The target was an Hpt (histidine phosphotransfer) domain protein from Pirellulaceae, and the sequence used may represent a single domain of a larger protein.

Target sequence: MTEEQRIRFAEALQRLAGDEDLLIAMGAMVLDDAPVVMAELQQQIEEAQLSQAASTAHKLKGLLSTFDVGGCLLTIQQIITAAKADDQAECAQSWSKCEREIRELLAEVRAVVDPVST

The starting design was a helical minibinder of 89 residues: SIGEMYIQAFKDLYALLYKDIGEEDPEVGKKVEEIFEKYMKIVEEIVKDYEEAGKEGDEEAKEELLKEMRKKIAQAFIDMTRAIVNAPN

In silico complex, binder last:
């Protein structure tokens, strides 16, 4: 990992006992699973399956929590809250912002996991 | 100690990421807890062996045990996350 990457993920490293190899292993798992969960959440919001969307958003929150400390997690929580309130329009609006934030996070995680491909 | 650092990190991440899943899905929450407890026992045994290797001055054994501990913690998070992701909605 570069010094810039260590600063970017300093809190994630601290949670993982400062172990960069453990961070990389966790990152690889997140990169494999996050796109599938994101696709499910998007479809559930579009189809107004909001009870399912709340459950899927909770799964996505758990999956990303190792690498994020505030941004994406706060927006995912807004989706959960809106889904429980049966507010599809708010879910869709929050998801549009959240999806961009997650894709940016995943790009940063990919740069850590596979620096040659970036 | 290094062993206590890894045990505490594992406990803290479980509490942050996985412990509350039982509020949304008790069946998945129980499965995730069982996975955590299984791997915690494994990690505690590795920490015990790491401390014994340290008393003997066996630096090669210490290095191999740290690699094994890291692998087991990573595997625990993979198994717990996959149990959540693959749960029916």
């Amino acid at each position: 990992m570069t010094e810039e990457q260590r600063i970017r993920f300093a809190e994630a490293l601290q949670r993982l006992a400062g172990d960069e190899d453990l961070l990389i292993a966790m990152g690889a798992m997140v990169l494999d699973d996050a796109p599938v969960v994101m696709a499910e959440l998007q479809q559930q919001i579009e189809e107004a399956q909001l009870s399912q969307a709340a459950s899927t958003a909770h799964k996505l929150k758990g999956l990303l929590s190792t690498f994020d400390v505030g941004g994406c997690l706060l927006t995912i929580q807004q989706i959960i809250t809106a889904a429980k309130a049966d507010d599809q329009a708010e879910c869709a609006q929050s998801w549009s912002k959240c999806e961009r934030e997650i894709r940016e996070l995943l790009a940063e995680v990919r740069a850590v996991v596979d620096p040659v491909s970036t | 100690s290094i062993g206590e650092m890894y045990i505490q990190a594992f406990k803290d991440l479980y509490a942050l990421l996985y412990k509350d899943i039982g509020e949304e899905d008790p069946e998945v929450g129980k499965k995730v807890e069982e996975i955590f407890e299984k791997y915690m026992k494994i990690v505690e045994e590795i920490v015990k062996d790491y401390e014994e290797a340290g008393k003997e001055g066996d630096e090669e054994a210490k290095e191999e045990l740290l690699k094994e501990m890291r692998k087991k913690i990573a595997q625990a998070f993979i198994d717990m996350t996959r149990a959540i992701v693959n749960a029916p909605n």

The site on the target was largely helical. One side presented Leu16, Leu22, Ala25, Met26, Met29 and Val30, bordered by Arg15 and the acidic Asp19, Asp21 and Asp33. The other ran from His58, Lys59 and Lys61 through Gly62 and Leu63 to Ser65 and Thr66. The binder approached with its first and third helices and the loops following them. Each variant was made from, and compared with, the best design at that point, termed the parent. All structures and binding effects described here were computed, and none was measured.

The replacement R70E, in the binder's third helix, left computed binding essentially unchanged and was not retained. Arg70 had formed a salt bridge with target Asp19 and lain against Asp21 and Leu22. Glutamate still touched Asp19 but placed a negative charge near both aspartates. The contacts did not explain why this reversal was tolerated.

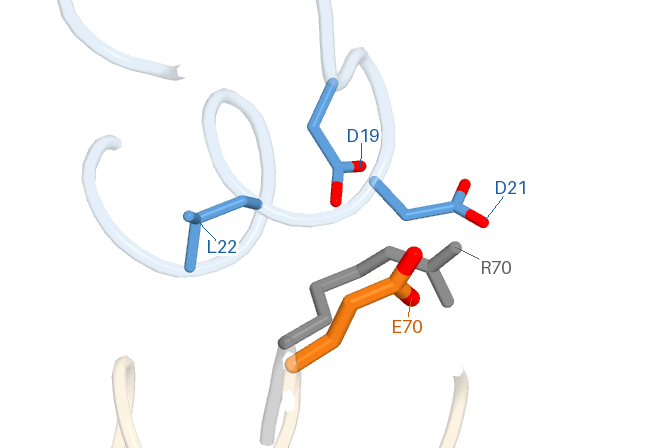
R70E beside target Asp19, Asp21 and Leu22, with the old side chain in gray, the new one in orange and target residues in blue. In every panel, a dashed line is a polar contact in that particular model; the text counts only contacts that most of the models share.

Together, D20L in the first helix and T81V in the third were predicted to improve binding greatly. Binder Asp20 had lacked a stable partner, whereas leucine rested against target Lys61. Position 81 exchanged target Met29 for Gly62 and Leu63, and as the binder shifted, its Leu13 reached target Met26 and its Ala74 reached Ala25 and Met29. Nonpolar side chains were probably easier to bury here, although neither replacement could be credited alone. This variant became the parent.

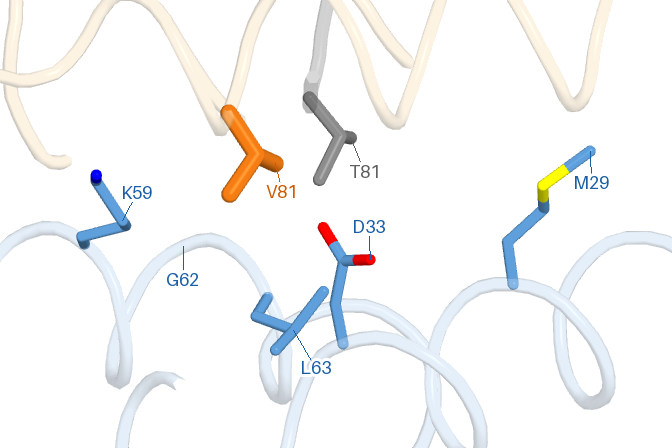
T81V with target Met29, Asp33, Lys59, Gly62 and Leu63.

Computed binding went down when I78K was combined with the reversion V81T, both in the third helix. Binder Lys78 kept the isoleucine's contact with target Met29 but not with Asp33, and Thr81 kept target Leu63 but not Gly62. Binder Ala74 also left target Ala25 and Met29. Either replacement may have brought too much polarity to a mostly hydrophobic surface.

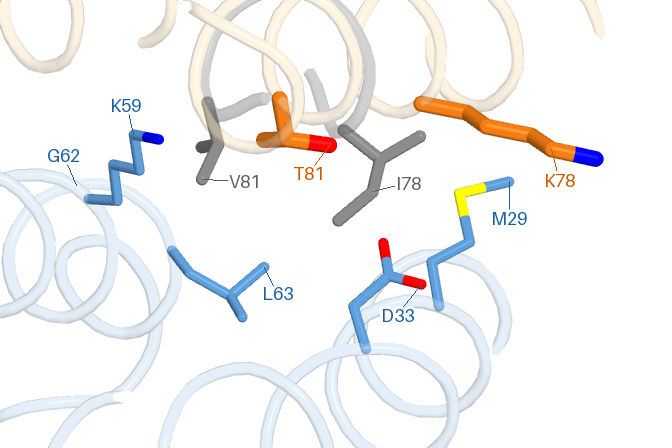
V81T and I78K with target Met29, Asp33, Lys59, Gly62 and Leu63.

A variant carrying L16R and L20K in the first helix was predicted to bind about as well as the parent, which was kept. Binder Arg16 formed a hydrogen bond to the backbone of target Ser65 but lay near the like charge of Arg15, while Lys20 gave up the leucine's contact with target Lys61. Gains and losses may have cancelled, or both leucines may have contributed little.

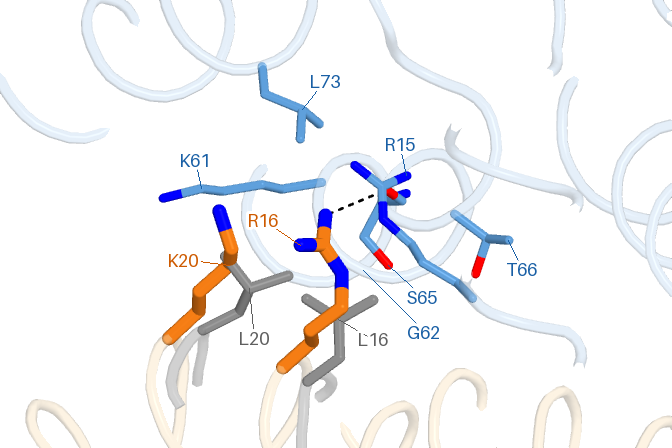
L16R and L20K near target Arg15, Lys61, Gly62 and Ser65.

F77Y, in the third helix, was predicted to destabilize the complex. Binder Phe77 had sat against target Met26 and Leu63. Tyrosine retained Met26, traded Leu63 for Met29 and formed a hydrogen bond with target Thr66. That bond apparently did not repay the cost of accommodating a hydroxyl group among nonpolar residues.

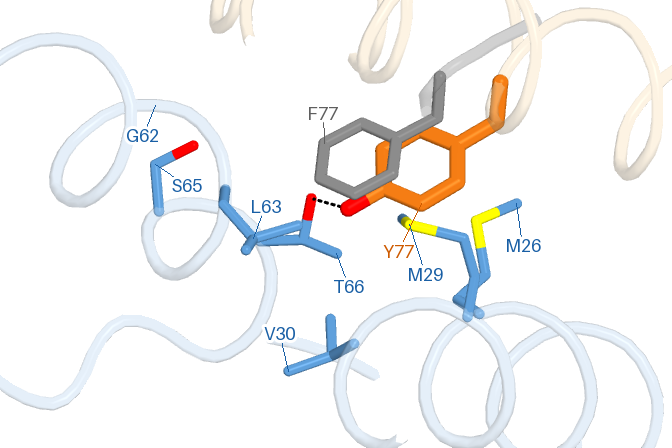
F77Y among target Met26, Met29, Val30, Leu63 and Thr66.

With V81L, one helical turn further along, computed binding fell sharply. Leucine touched target Gly62 and Leu63 just as valine had, but elsewhere binder Leu17, Ala74 and Ile78 lost their respective contacts with target Gly62, Ala25 and Asp33. Glycine allows a neighbouring helix to approach closely, and the longer side chain may have propped the surfaces apart.

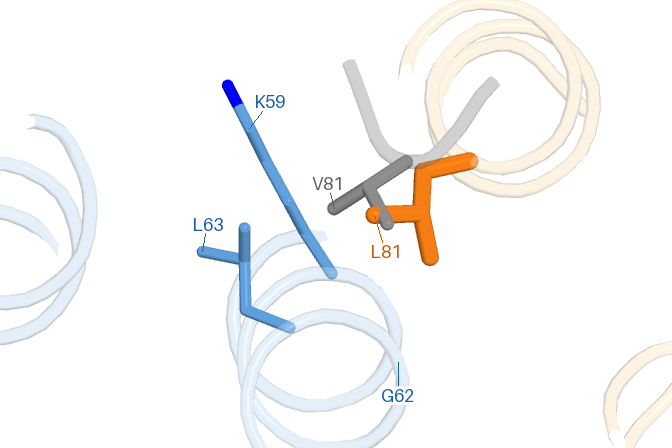
V81L facing target Lys59, Gly62 and Leu63.

Pairing L16Y in the first helix with E24R in the following loop was predicted to impair binding severely. Binder Tyr16 preserved the contacts with target Arg15 and Ser65 and added a hydrogen bond to the Ser65 backbone. Binder Glu24 had been hydrogen-bonded to target His58, which arginine only grazed. A positive charge probably suited this lysine-rich region poorly, but the bulk of the tyrosine could also have contributed.

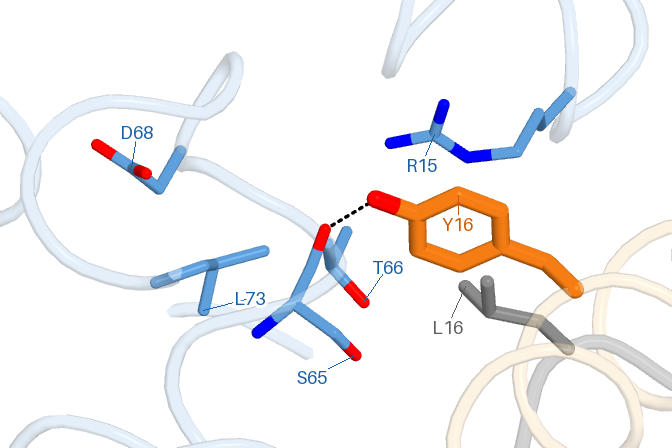
L16Y near target Arg15, Ser65, Thr66, Asp68 and Leu73.

The variant combining I21S in the first helix with F77Y was predicted to bind much more weakly. Binder Ile21 had brushed target His58 and Gly62, whereas serine made no lasting contact, and Tyr77 again formed a hydrogen bond with target Thr66. Since the loss exceeded that from F77Y alone, Ile21 seemed to matter more than its light contacts suggested.

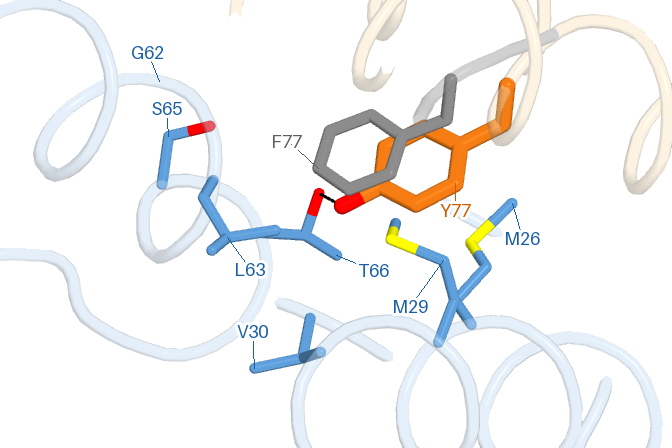
F77Y in the variant also carrying I21S, with target Met26, Met29, Leu63 and Thr66.

L13I and L17Y, on successive turns of the first helix, lowered computed binding substantially. Binder Ile13 kept target Leu16 but lost Met26, while Tyr17 stayed against target Gly62 and gained a hydrogen bond to Thr66. The binder moved, and its Ala74 came away from target Ala25 and Met29. Altered branching or the larger ring may have disturbed the fit, and again a bond to Thr66 did not compensate.

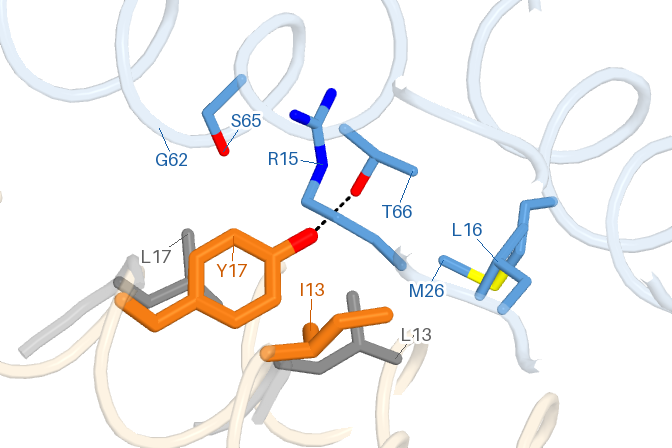
L13I and L17Y with target Leu16, Met26, Gly62 and Thr66.

Q75R, in the third helix, had no appreciable effect on predicted binding and was not carried forward. Arginine lay more fully against target Met29 than glutamine had, but this additional, probably peripheral contact appeared to be worth little.

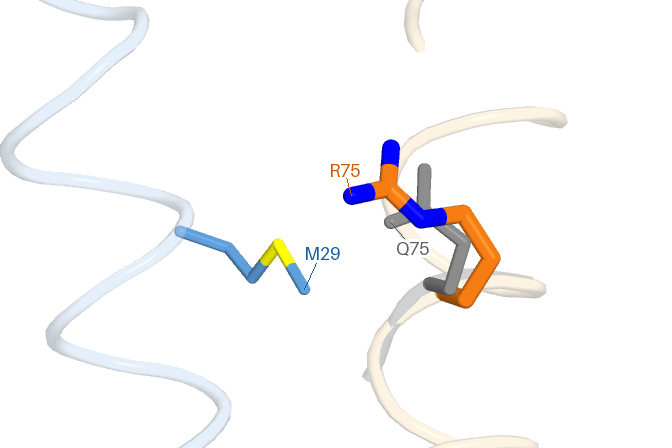
Q75R beside target Met29.

After the replacement F77L, computed binding stayed near that of the parent, which remained in place. Binder Leu77 held target Met26 but not Leu63. The binder repositioned, bringing its Tyr6 and Ala9 to target Ala17 while its Leu13 moved from target Met26 to Arg15. Taken with F77Y, this suggested that nonpolar character mattered more at position 77 than an aromatic ring.

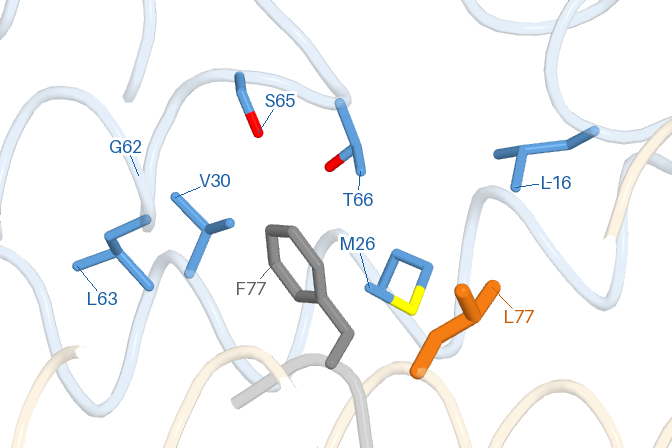
F77L among target Leu16, Met26, Val30 and Leu63.

I84V, in the loop after the third helix, was predicted to stabilize the complex. Binder Ile84 had leaned on target His58 and Lys59. Valine gave up His58, stayed against Lys59 and gained a backbone hydrogen bond to it, while binder Phe77 reached target Val30. The smaller side chain may have let the loop settle closer. This variant, which also carried D20L and T81V, became the parent.

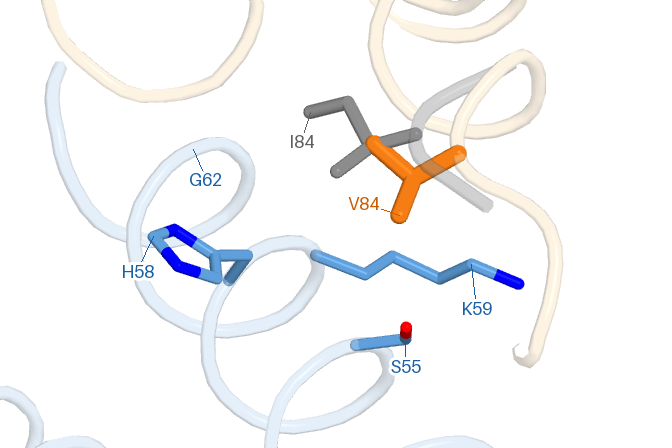
I84V with target Ser55, His58, Lys59 and Gly62.

The charge reversal E68K, in the third helix, was predicted to be roughly neutral and was not adopted. Neither side chain engaged the target consistently, as expected of a position outside the interface.

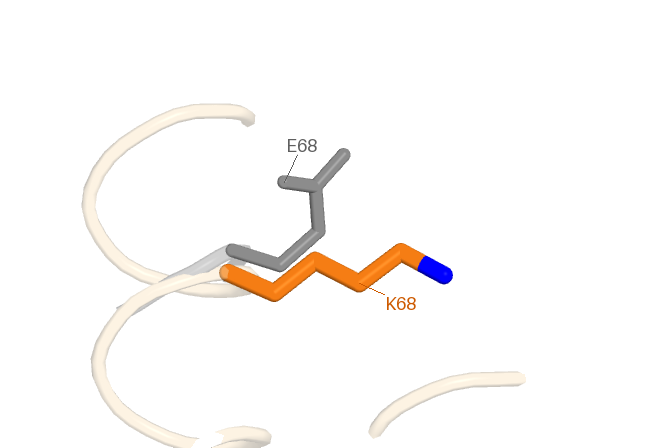
E68K, with no target residue close enough to be drawn.

Computed binding dropped steeply when Y6N in the first helix accompanied A74M in the third. Binder Tyr6 had formed a hydrogen bond with target Asp19 and rested on Leu22, but asparagine only skimmed target Leu16 and Asp19. Binder Met74 contacted target Leu22 and Ala25, where alanine had met Ala25 and Met29, and the binder shifted. The loss of the ring and crowding at position 74 were both plausible causes and could not be separated.

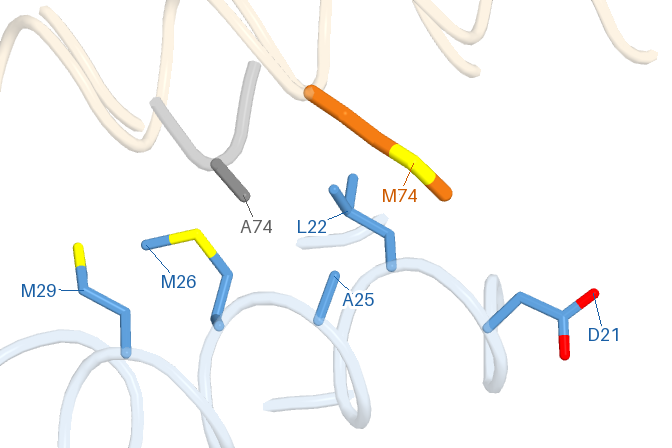
A74M facing target Asp21, Leu22, Ala25, Met26 and Met29.

Introducing L13S in the first helix and V84N in the terminal loop was predicted to impair binding. Serine kept only a faint version of the leucine's contact with target Met26. Binder Asn84 formed a hydrogen bond with target His58 but lacked the backbone bond to Lys59, and binder Glu24 switched its salt bridge from target Lys84 to Lys61. The new polar contacts apparently did not make up for those surrendered.

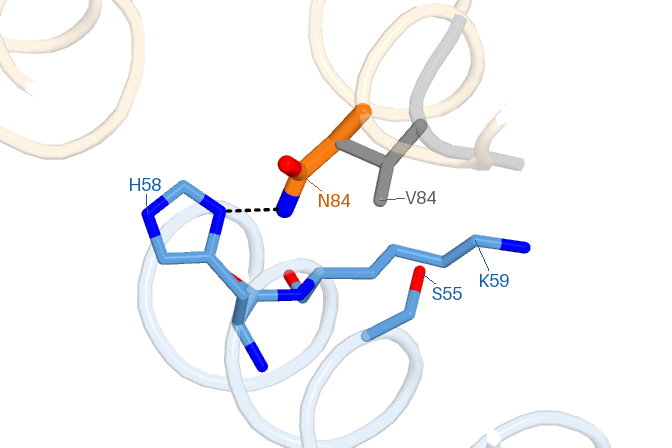
V84N near target Ser55, His58 and Lys59.

A variant with D58S, in the loop preceding the third helix, was predicted to bind more weakly. Neither aspartate nor serine had a persistent partner on the target, so the contacts offered no explanation. An effect on the binder's own structure was possible.

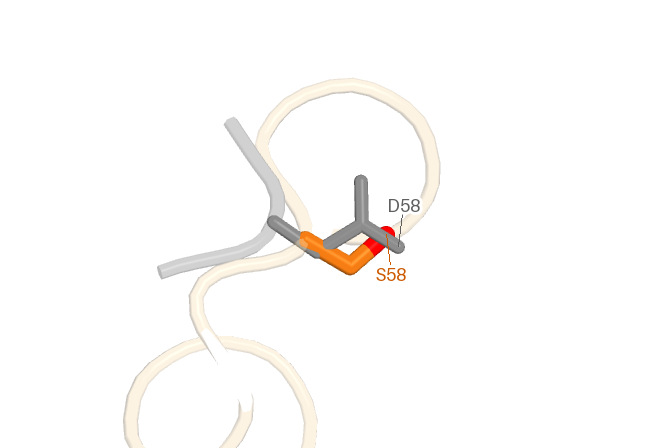
D58S, with no target residue near enough to appear.

A53S, in the second helix, made little difference to computed binding, and the parent was retained. Position 53 had no stable contact with the target in either form, although target Ala17 now met binder Tyr6 instead of Met5.

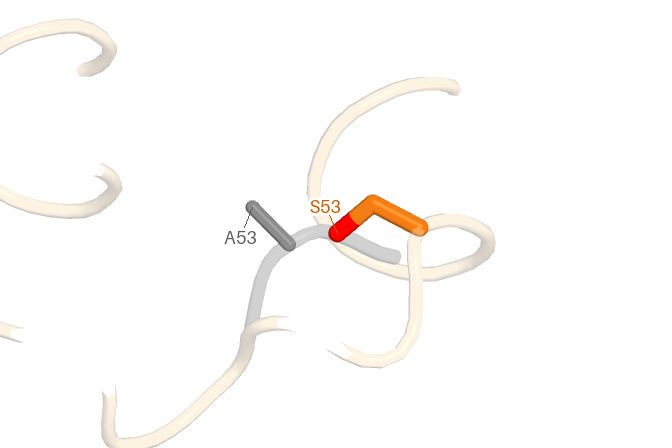
A53S, with the parent laid onto the new pose and no target residue within drawing distance.

The best design overall carried D20L, T81V and I84V. It was predicted to bind far more tightly than the starting design, and its interface was modelled with confidence.

Final sequence: SIGEMYIQAFKDLYALLYKLIGEEDPEVGKKVEEIFEKYMKIVEEIVKDYEEAGKEGDEEAKEELLKEMRKKIAQAFIDMVRAVVNAPN

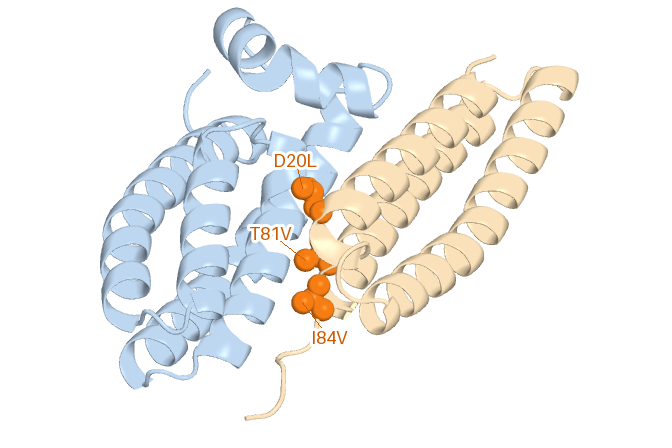
The final complex, with the target in pale blue, the binder in pale orange and side chains differing from the start as orange spheres.

Overall, the predictions favored a closely fitted nonpolar face over target Leu22, Met26, Met29, Gly62 and Leu63. On the binder's third helix, this meant a compact valine at position 81, where leucine was strongly disfavored, and phenylalanine or leucine at 77 in preference to tyrosine. Ala74 and Ile78 completed that face together with Leu13, Leu17 and Leu20 of the first helix, although these were changed only in pairs, and one such pair dispensed with Leu20 at no clear cost. Binder Ile21 also appeared worth keeping.

Around this core, the predictions favored valine at binder position 84, with its backbone hydrogen bond to target Lys59. The best design also paired binder Tyr6 with target Asp19, binder Glu24 with target Lys84 and binder Arg82 with target Asp33, whereas the salt bridge from binder Arg70 had seemed dispensable in the starting design. Binder positions 53, 68 and 75 tolerated the replacements tried, but Asp58 was preferred to serine despite making no lasting contact. The changes to avoid, by these predictions, were added bulk where the helices met closely and polar groups within the hydrophobic face, even when they offered a hydrogen bond to target Thr66.